How does a nanobody grip a surface made largely of loops, where polar groups sit beside greasy side chains? It has to replace the hydrogen bonds those groups make with water while fitting against the nonpolar patches. Here that surface belongs to a sugar-binding protein from Alteromonadales.

Target sequence, possibly a single domain: MTLCCLLACLSVNAYEAPWAAQAPTIDGIASEAVWSKAPWHLLDQLIDGTQPSPDDFSGRFKVLWDEKQLYLLAEISDDILIDRYAGPLHRYWDDDCLEVFIDEDRSGGDHQYNFNAFAYHVALDNQVVDIAPPLSFGSDTGKTNFVLLNQHITSVWKRDETVPNKVIWELAIHVYDDSFTLSPTDTKTNRPVKLFQGKKVGFMLAYCDNDGSESREHFMGSHAIEPINGNKNLGYITADVFGELHLIK

Starting nanobody: QVQLQESGGGLVQPGGSLRLSCAASGSDVVLAAMGWYRQAPGKQREQVATILFLGTAYYADSVKGRFTISRDNAKNTVYLQMNSLKPEDTAVYYCNAVNLDEYGGYKESWGQGTQVTVSS

A model of the two together, with the target as the first chain:
């Protein structure tokens, strides 16, 4: 057995997320020393569109955790965002998003129209939606495709004042299991799970352009996806394509 | 876009069985959540069963335990096995496919329908 065979059998893209001894402030400023402990992970896997050059796009992120939640820091360099921000065009705040995919127990499987996993769209206005909410028999299923889940993720972004074309995007993410419901029966329903050392969470991050722009469309993700019929946009359908966070202390 | 063609309807006695098929064609049909609806005369169309890409299935209470939805992704075909049929199952059965676009909008496709009649 050769080393090349072992590397080919290791398809794990686990991110080892360090403990946050002090919770970072979610303010779009990446100066907290606690972030220095976390390794960078690249957004270098093309999901859709044409592979951008590094001058057109690059992205990377870090993850920390404590018992309450995950913390995510993303650095995005995107020359299109700079052009949009510099102008008075109201499209600049609708063009980009982070897509965050969470499978609390790493179970995989179908999650379109259920909460076995979550596919979050985190927009430039810092609103958080689930892009694959549950089916509801006997209701208007064809018109209920977004649900606001601002309680799941706190989001703030800012342009870096010193590095051109760089955006700092910070998230605090409460992790919910599949018991989360849109119709809770009491106030004790819908509590995020308590995180702990050694926990494994299904995870994937992507950066996308959702405004329907016809040029420079690229959707860049954290993990390679095997296509089905040439389609790699599988994250909202199945958690089988997610990577893994491993919470370490 | 996605085109759906139902088959397998017909006349059957109470307690009998039928198997409906829905052949799908189109670029994203394999990924679609697919299902069956039915409409009896003078009634609103109601959802009967839905199946997700990896086979997770949901059923209306009125058919649970009697009907089984399945899919063959290699053939782009969804099936509804209907057992222990009752007169109240008489309806036109429609195949449905629902895709999400990249911005989360739903796109629905419908078949033409196939008649199921349960009568002695």
């Amino acid at each position: 057995m050769t080393l090349c065979c072992l590397l080919a059998c290791l398809s794990v893209n686990a991110y080892e997320a360090p403990w946050a001894a002090q919770a970072p402030t979610i303010d779009g400023i990446a100066s907290e020393a606690v972030w220095s402990k976390a390794p960078w992970h690249l957004l270098d896997q093309l999901i859709d569109g044409t592979q951008p050059s590094p001058d057109d796009f690059s992205g990377r992120f870090k993850v920390l955790w404590d018992e309450k939640q995950l913390y995510l820091l993303a650095e995005i360099s995107d020359d299109i965002l700079i052009d949009r921000y510099a102008g008075p065009l109201h499209r600049y705040w609708d063009d980009d998003c982070l897509e965050v995919f969470i499978d609390e127990d790493r179970s995989g499987g179908d999650h379109q129209y259920n909460f076995n996993a979550f596919a979050y769209h985190v927009a430039l206005d810092n609103q958080v939606v689930d892009i694959a909410p549950p089916l509801s028999f006997g209701s208007d299923t064809g018109k209920t495709n977004f649900v606001l889940l601002n309680q799941h993720i706190t989001s703030v972004w800012k342009r870096d004042e010193t590095v051109p074309n760089k955006v700092i995007w910070e998230l605090a993410i409460h992790v919910y299991d599949d018991s989360f419901t849109l119709s809770p029966t009491d106030t004790k329903t819908n509590r995020p799970v308590k995180l702990f050392q050694g926990k494994k969470v299904g995870f994937m991050l992507a950066y996308c352009d959702n405004d329907g722009s016809e040029s420079r469309e690229h959707f860049m993700g954290s993990h390679a996806i095997e296509p089905i019929n040439g389609n790699k946009n599988l994250g909202y359908i199945t958690a089988d394509v997610f990577g893994e966070l491993h919470l370490i202390k | 876009q996605v085109q759906l063609q139902e088959s397998g309807g017909g006349l059957v006695q109470p307690g009998g069985s039928l198997r409906l098929s829905c052949a799908a064609s189109g670029s994203d049909v394999v990924l679609a959540a697919m299902g069956w609806y039915r409409q009896a005369p003078g009634k609103q169309r109601e959802q009967v069963a839905t199946i997700l890409f990896l086979g997770t299935a949901y059923y209306a209470d009125s058919v649970k335990g009697r009907f089984t939805i399945s899919r063959d992704n290699a053939k782009n075909t969804v099936y509804l096995q209907m057992n222990s049929l009752k007169p109240e199952d008489t309806a036109v059965y429609y195949c449905n496919a629902v895709n999400l676009d990249e911005y989360g909008g739903y796109k629905e496709s419908w078949g033409q329908g196939t008649q199921v009649t349960v009568s002695s």

All structures and outcomes here are computed predictions, not lab measurements. Residues are numbered sequentially along each chain, without an antibody numbering scheme.

Initially, the binder's CDR1 loop touches target Y113, I228 and I237, CDR2 gathers around target D110, and CDR3 reaches target Y236. Each step mutates the parent, meaning the best design so far.

## Step 1

A33->P + L100->F + G105->D is predicted to bind about as well as the parent. In CDR1, P33 keeps target Y113 and adds Q112. In CDR3, F100 exchanges target Y236, backbone hydrogen bond included, for Y113 and N145, while D105 only grazes target T144. Gains and losses may cancel, and the parent stays.

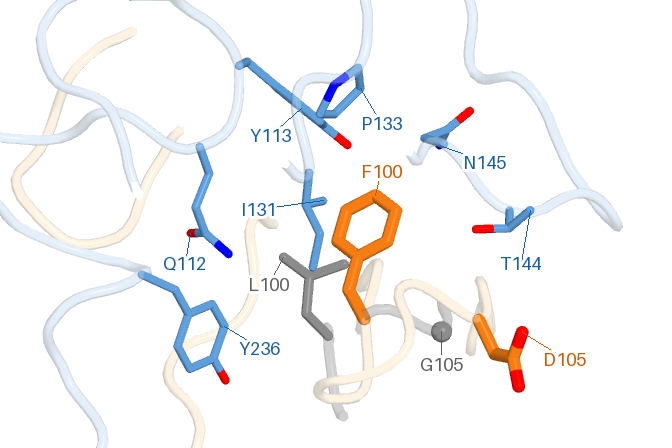
L100->F + G105->D near target Y113, T144 and Y236, with old side chains gray, new ones orange and target residues blue. Dashes in these pictures mark polar contacts in a single prediction; only those that persist from model to model count as bonds in the text.

## Step 2

With L52->M + Y106->H, the modelled complex is weaker. M52 in CDR2 retains target D110 and Y113. Binder Y106 rests against target T141, G142 and T144, whereas histidine merely brushes K143 and T144. The smaller ring may cover this loop less well. Neither mutation is kept.

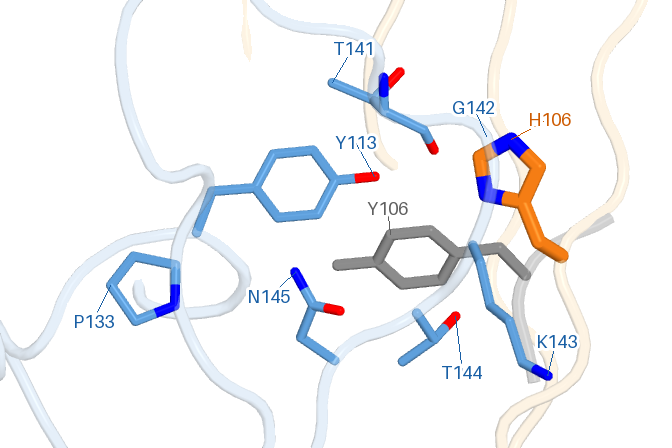
Y106->H beside target T141, G142, K143 and T144.

## Step 3

For A33->P + L54->A + L100->I, predicted binding holds roughly steady, so the parent remains. P33 still meets target Y113. A54 in CDR2 loses packing against target D110 but keeps its backbone hydrogen bond. I100 likewise keeps its backbone bond to target Y236, while its packing moves to Y113 and T144.

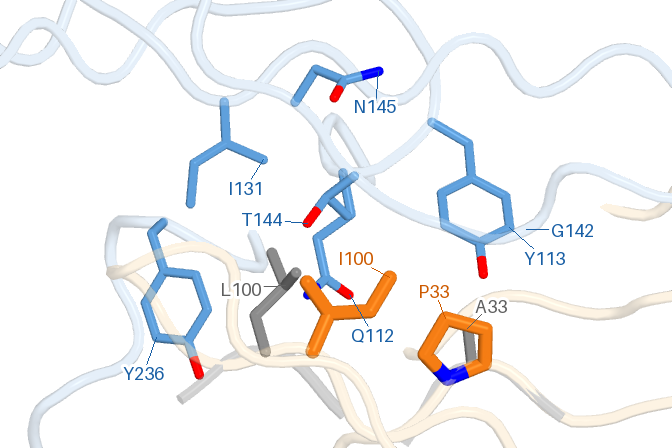
L100->I + A33->P near target Y113, T144 and Y236.

## Step 4

A33->P + E102->R brings a predicted gain in affinity. Binder E102 in CDR3 hardly engages the target, but arginine forms a salt bridge with target E99 and lies against N233 and Y236. P33 adds target Q112, and binder Y106 picks up target K143.

Replacing a negative charge with a positive one near an acid is a plausible explanation, though proline may contribute. Both mutations carry forward.

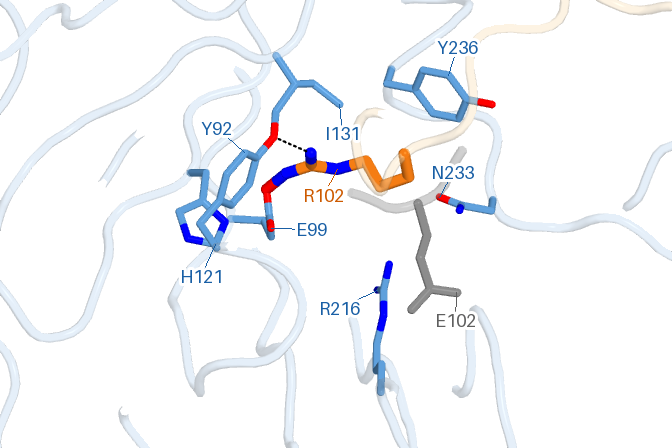
E102->R among target E99, N233 and Y236.

## Step 5

The computed affinity of L52->M + F53->I + Y106->S falls far below the new parent's. In the parent, binder L52 contacts target D110 and Y113, binder F53 covers target I228 and I237, and binder Y106 meets target K143. The variant cannot be placed reliably, so its contacts cannot explain the loss. It is dropped.

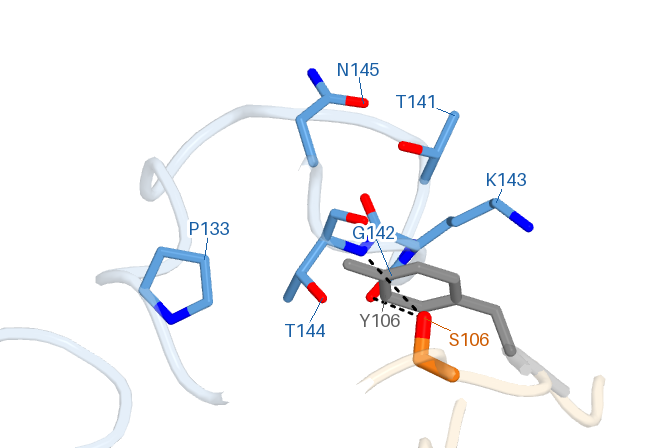
Y106->S near target G142, K143 and T144.

## Step 6

A32->S + N99->Q + Y103->F is expected to strengthen the interaction, and becomes the parent. Binder positions 32 (CDR1) and 99 (CDR3) have no stable target contact before or after. F103 gives up the tyrosine's contact with target W93 and only skims H121, I131 and F146.

Elsewhere, binder L31 gains target L234, binder R102 gains a backbone hydrogen bond to target H121, and binder P33 loses target Q112. The benefit may be indirect, arising from how the loops settle.

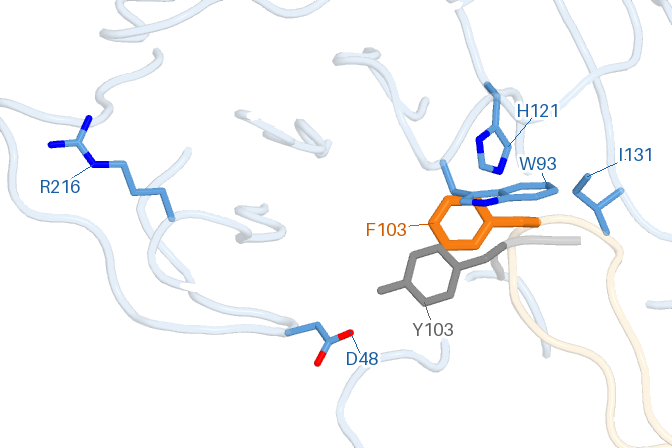
Y103->F near target W93, H121 and I131.

## Step 7

L31->G + F53->I + L54->D is predicted to bind far more loosely and is discarded. No trustworthy pose emerges, so any explanation is tentative. Shrinking binder L31 and F53 could uncover the target's hydrophobic I228, L234 and I237, while D54 could repel target D110.

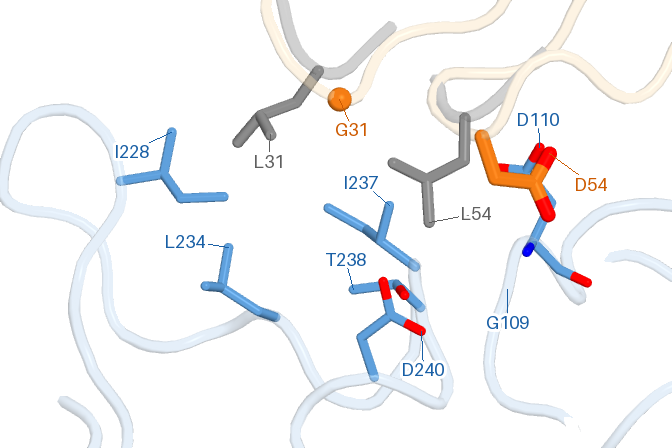
L31->G + L54->D laid onto the parent's pose, near target D110, I228, L234 and I237.

## Step 8

When L54->A + L100->I is introduced, the predicted complex is weaker, and the parent stays. A54 keeps its backbone bond to target D110 but loses leucine's packing against G109 and D110. I100 preserves target Y113 and Y236, and binder F53 gains target T238. Lost packing may matter, but this pair is tolerated alongside A33->P in step 3, so its cost seems to depend on the surrounding sequence.

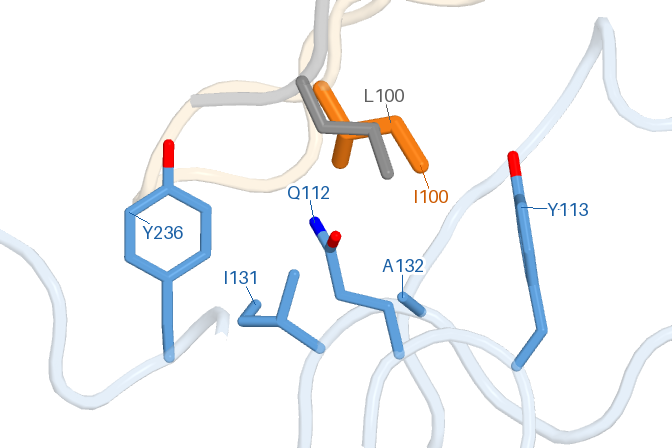
L100->I near target Y113 and Y236.

## Step 9

For L31->I + G104->N + Y106->S, modelled binding is much lower. I31 loses target I228, L234 and I237, and binder V30 takes over part of that patch. S106 loses tyrosine's hydrogen bond to the target G142 backbone and most of its packing. Binder position 104 stays peripheral, while binder L100 and R102 shed contacts. Side chain shape and reach may both matter. Nothing carries forward.

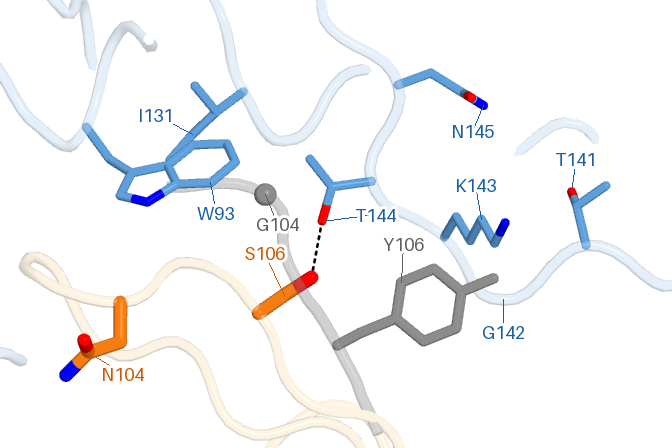
Y106->S + G104->N near target W93, G142, K143 and T144.

## Step 10

T50->S + G55->T + E108->D gives a large loss in predicted affinity and is set aside. In CDR2, S50 moves from target L135 to F137, and T55 keeps the backbone bond to target D110. D108 in CDR3 loses a faint contact with target G142. These local changes explain little, but binder L31 also leaves its hydrophobic patch, suggesting a wider disturbance.

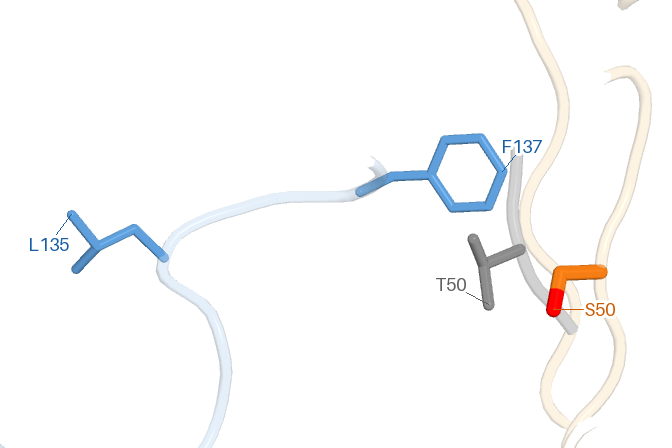
T50->S beside target L135 and F137.

## Step 11

The expected affinity of R102->E + F103->D trails that of the parent, which is retained. Neither new acid holds a target contact. Gone are arginine's salt bridge to target E99, its backbone bond to H121 and its packing against F219 and Y236. Negative charge probably suits the neighbourhood of target E99 poorly.

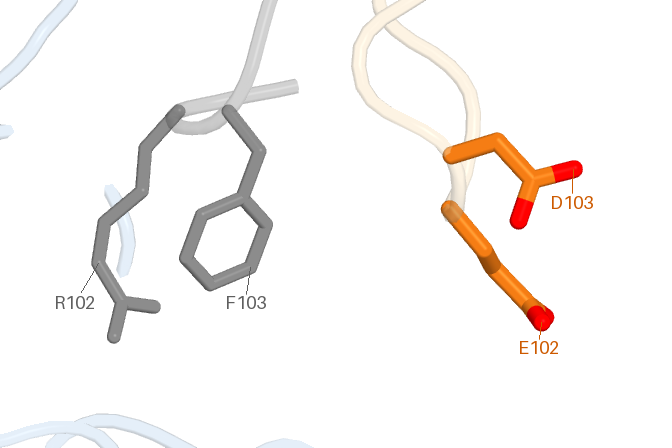
R102->E + F103->D, with the old binder laid onto the new pose and no target residue close enough to draw.

## Step 12

Under T50->N + Y59->W + F103->G, the interaction is predicted to be less favorable. N50 trades target L135 for F137, while W59 in CDR2 and G103 lose already marginal contacts. Binder R102 also loses its bonds to target E99 and H121, perhaps because a neighbouring glycine loosens the loop. The parent stands.

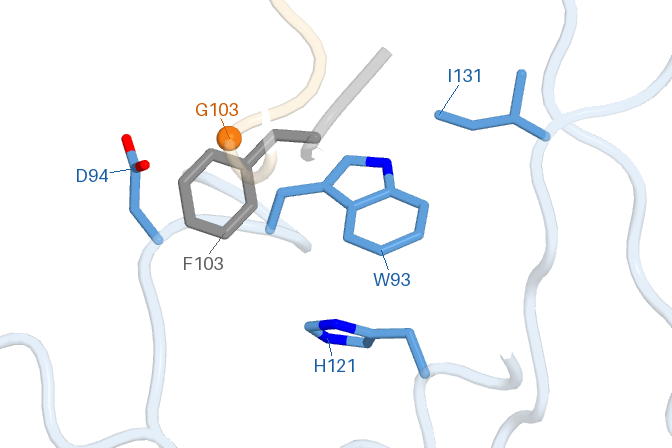
F103->G near target W93, H121 and I131.

## Step 13

P33->M + G55->V + L100->I is modelled as a much looser binder and is not kept. The local contacts do not say why: M33 retains target Y113, V55 still bonds to target D110, and I100 holds target Y113 and Y236 while adding Q112. However, binder L31 again leaves its patch as V30 moves in, hinting at a costly CDR1 rearrangement.

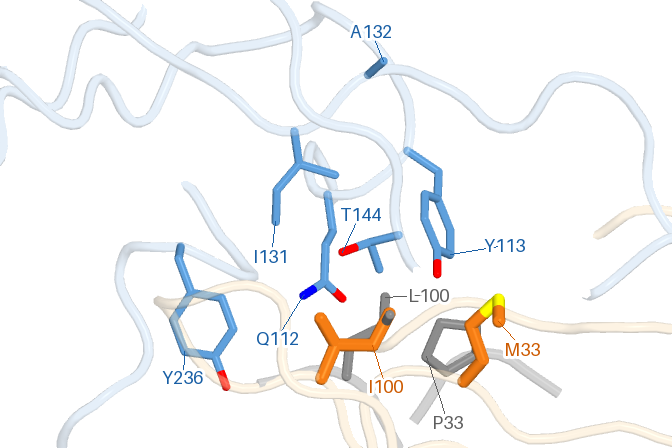
L100->I + P33->M near target Q112, Y113 and Y236.

## Step 14

With P33->H + L100->G, the computed complex is far weaker, and the parent stays. H33 still touches target Y113. G100 keeps the backbone bond to target Y236 but has no side chain to offer Y113. Binder L31 also loses target I228, L234 and I237, so reduced hydrophobic burial in both loops may be responsible.

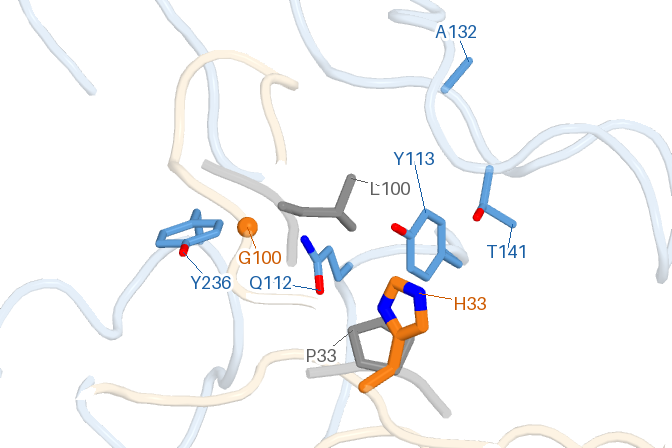
L100->G + P33->H near target Q112, Y113 and Y236.

## Step 15

For L54->H + D101->Y + R102->F, predicted binding is about level, leaving the parent in place. H54 keeps leucine's contacts and adds hydrogen bonds to target T238 and D240, while Y101 remains peripheral. F102 cannot form a salt bridge, but nestles among target E99, I131, F219, N233 and Y236. That packing, the new hydrogen bonds or both may offset the lost charge.

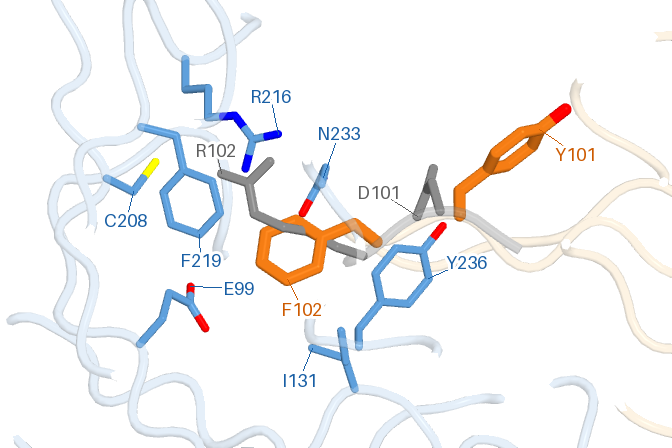
R102->F + D101->Y among target E99, I131, F219 and Y236.

## Step 16

F53->W + T56->R + L100->K shows a steep drop in predicted affinity and is rejected. W53 still covers target I228 and I237, and R56 and K100 form salt bridges with target D110 and E99, respectively. Yet the pose shifts: binder residues 53 to 56 lose their backbone bonds to target D110, and binder Y58 loses its bond to target N114. The new charge pairs apparently cannot replace that network.

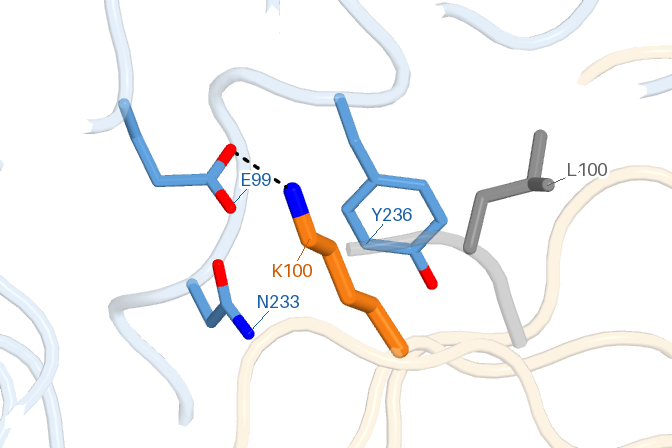
L100->K near target E99, N233 and Y236, with the old binder laid onto the new pose.

## What this target wants

The best design comes from step 6 and carries A32->S + A33->P + N99->Q + E102->R + Y103->F. It is predicted to bind far better than the start, with a confidently modelled interface.

Final sequence: QVQLQESGGGLVQPGGSLRLSCAASGSDVVLSPMGWYRQAPGKQREQVATILFLGTAYYADSVKGRFTISRDNAKNTVYLQMNSLKPEDTAVYYCNAVQLDRFGGYKESWGQGTQVTVSS

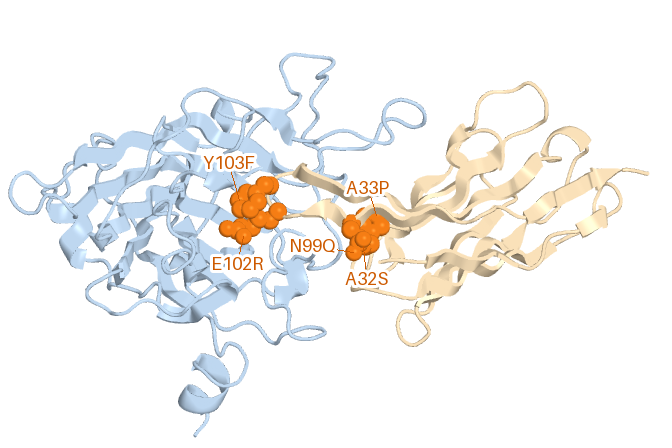
The final complex, with the target pale blue, the binder pale orange and side chains that differ from the start as orange spheres.

The predictions favor hydrophobic binder residues L31 and F53 over the target's I228 and I237 patch, with binder P33, L52 and L100 around target Y113. They also favor a CDR2 backbone that hydrogen bonds to target D110, helped by the hydroxyl of binder T56. Tyrosines at binder positions 58 and 106 supply both packing and hydrogen bonds.

At binder position 102, the favored choice is arginine, which pairs with target E99 and lies against F219 and Y236. Phenylalanine does about as well in the company of other mutations.

The predictions argue against acids at binder positions 102 and 103, smaller residues at 106, and combinations that dislodge L31 or break the CDR2 hydrogen bonds, even when they add salt bridges. Because every step changes several residues, these single-position preferences remain inferences.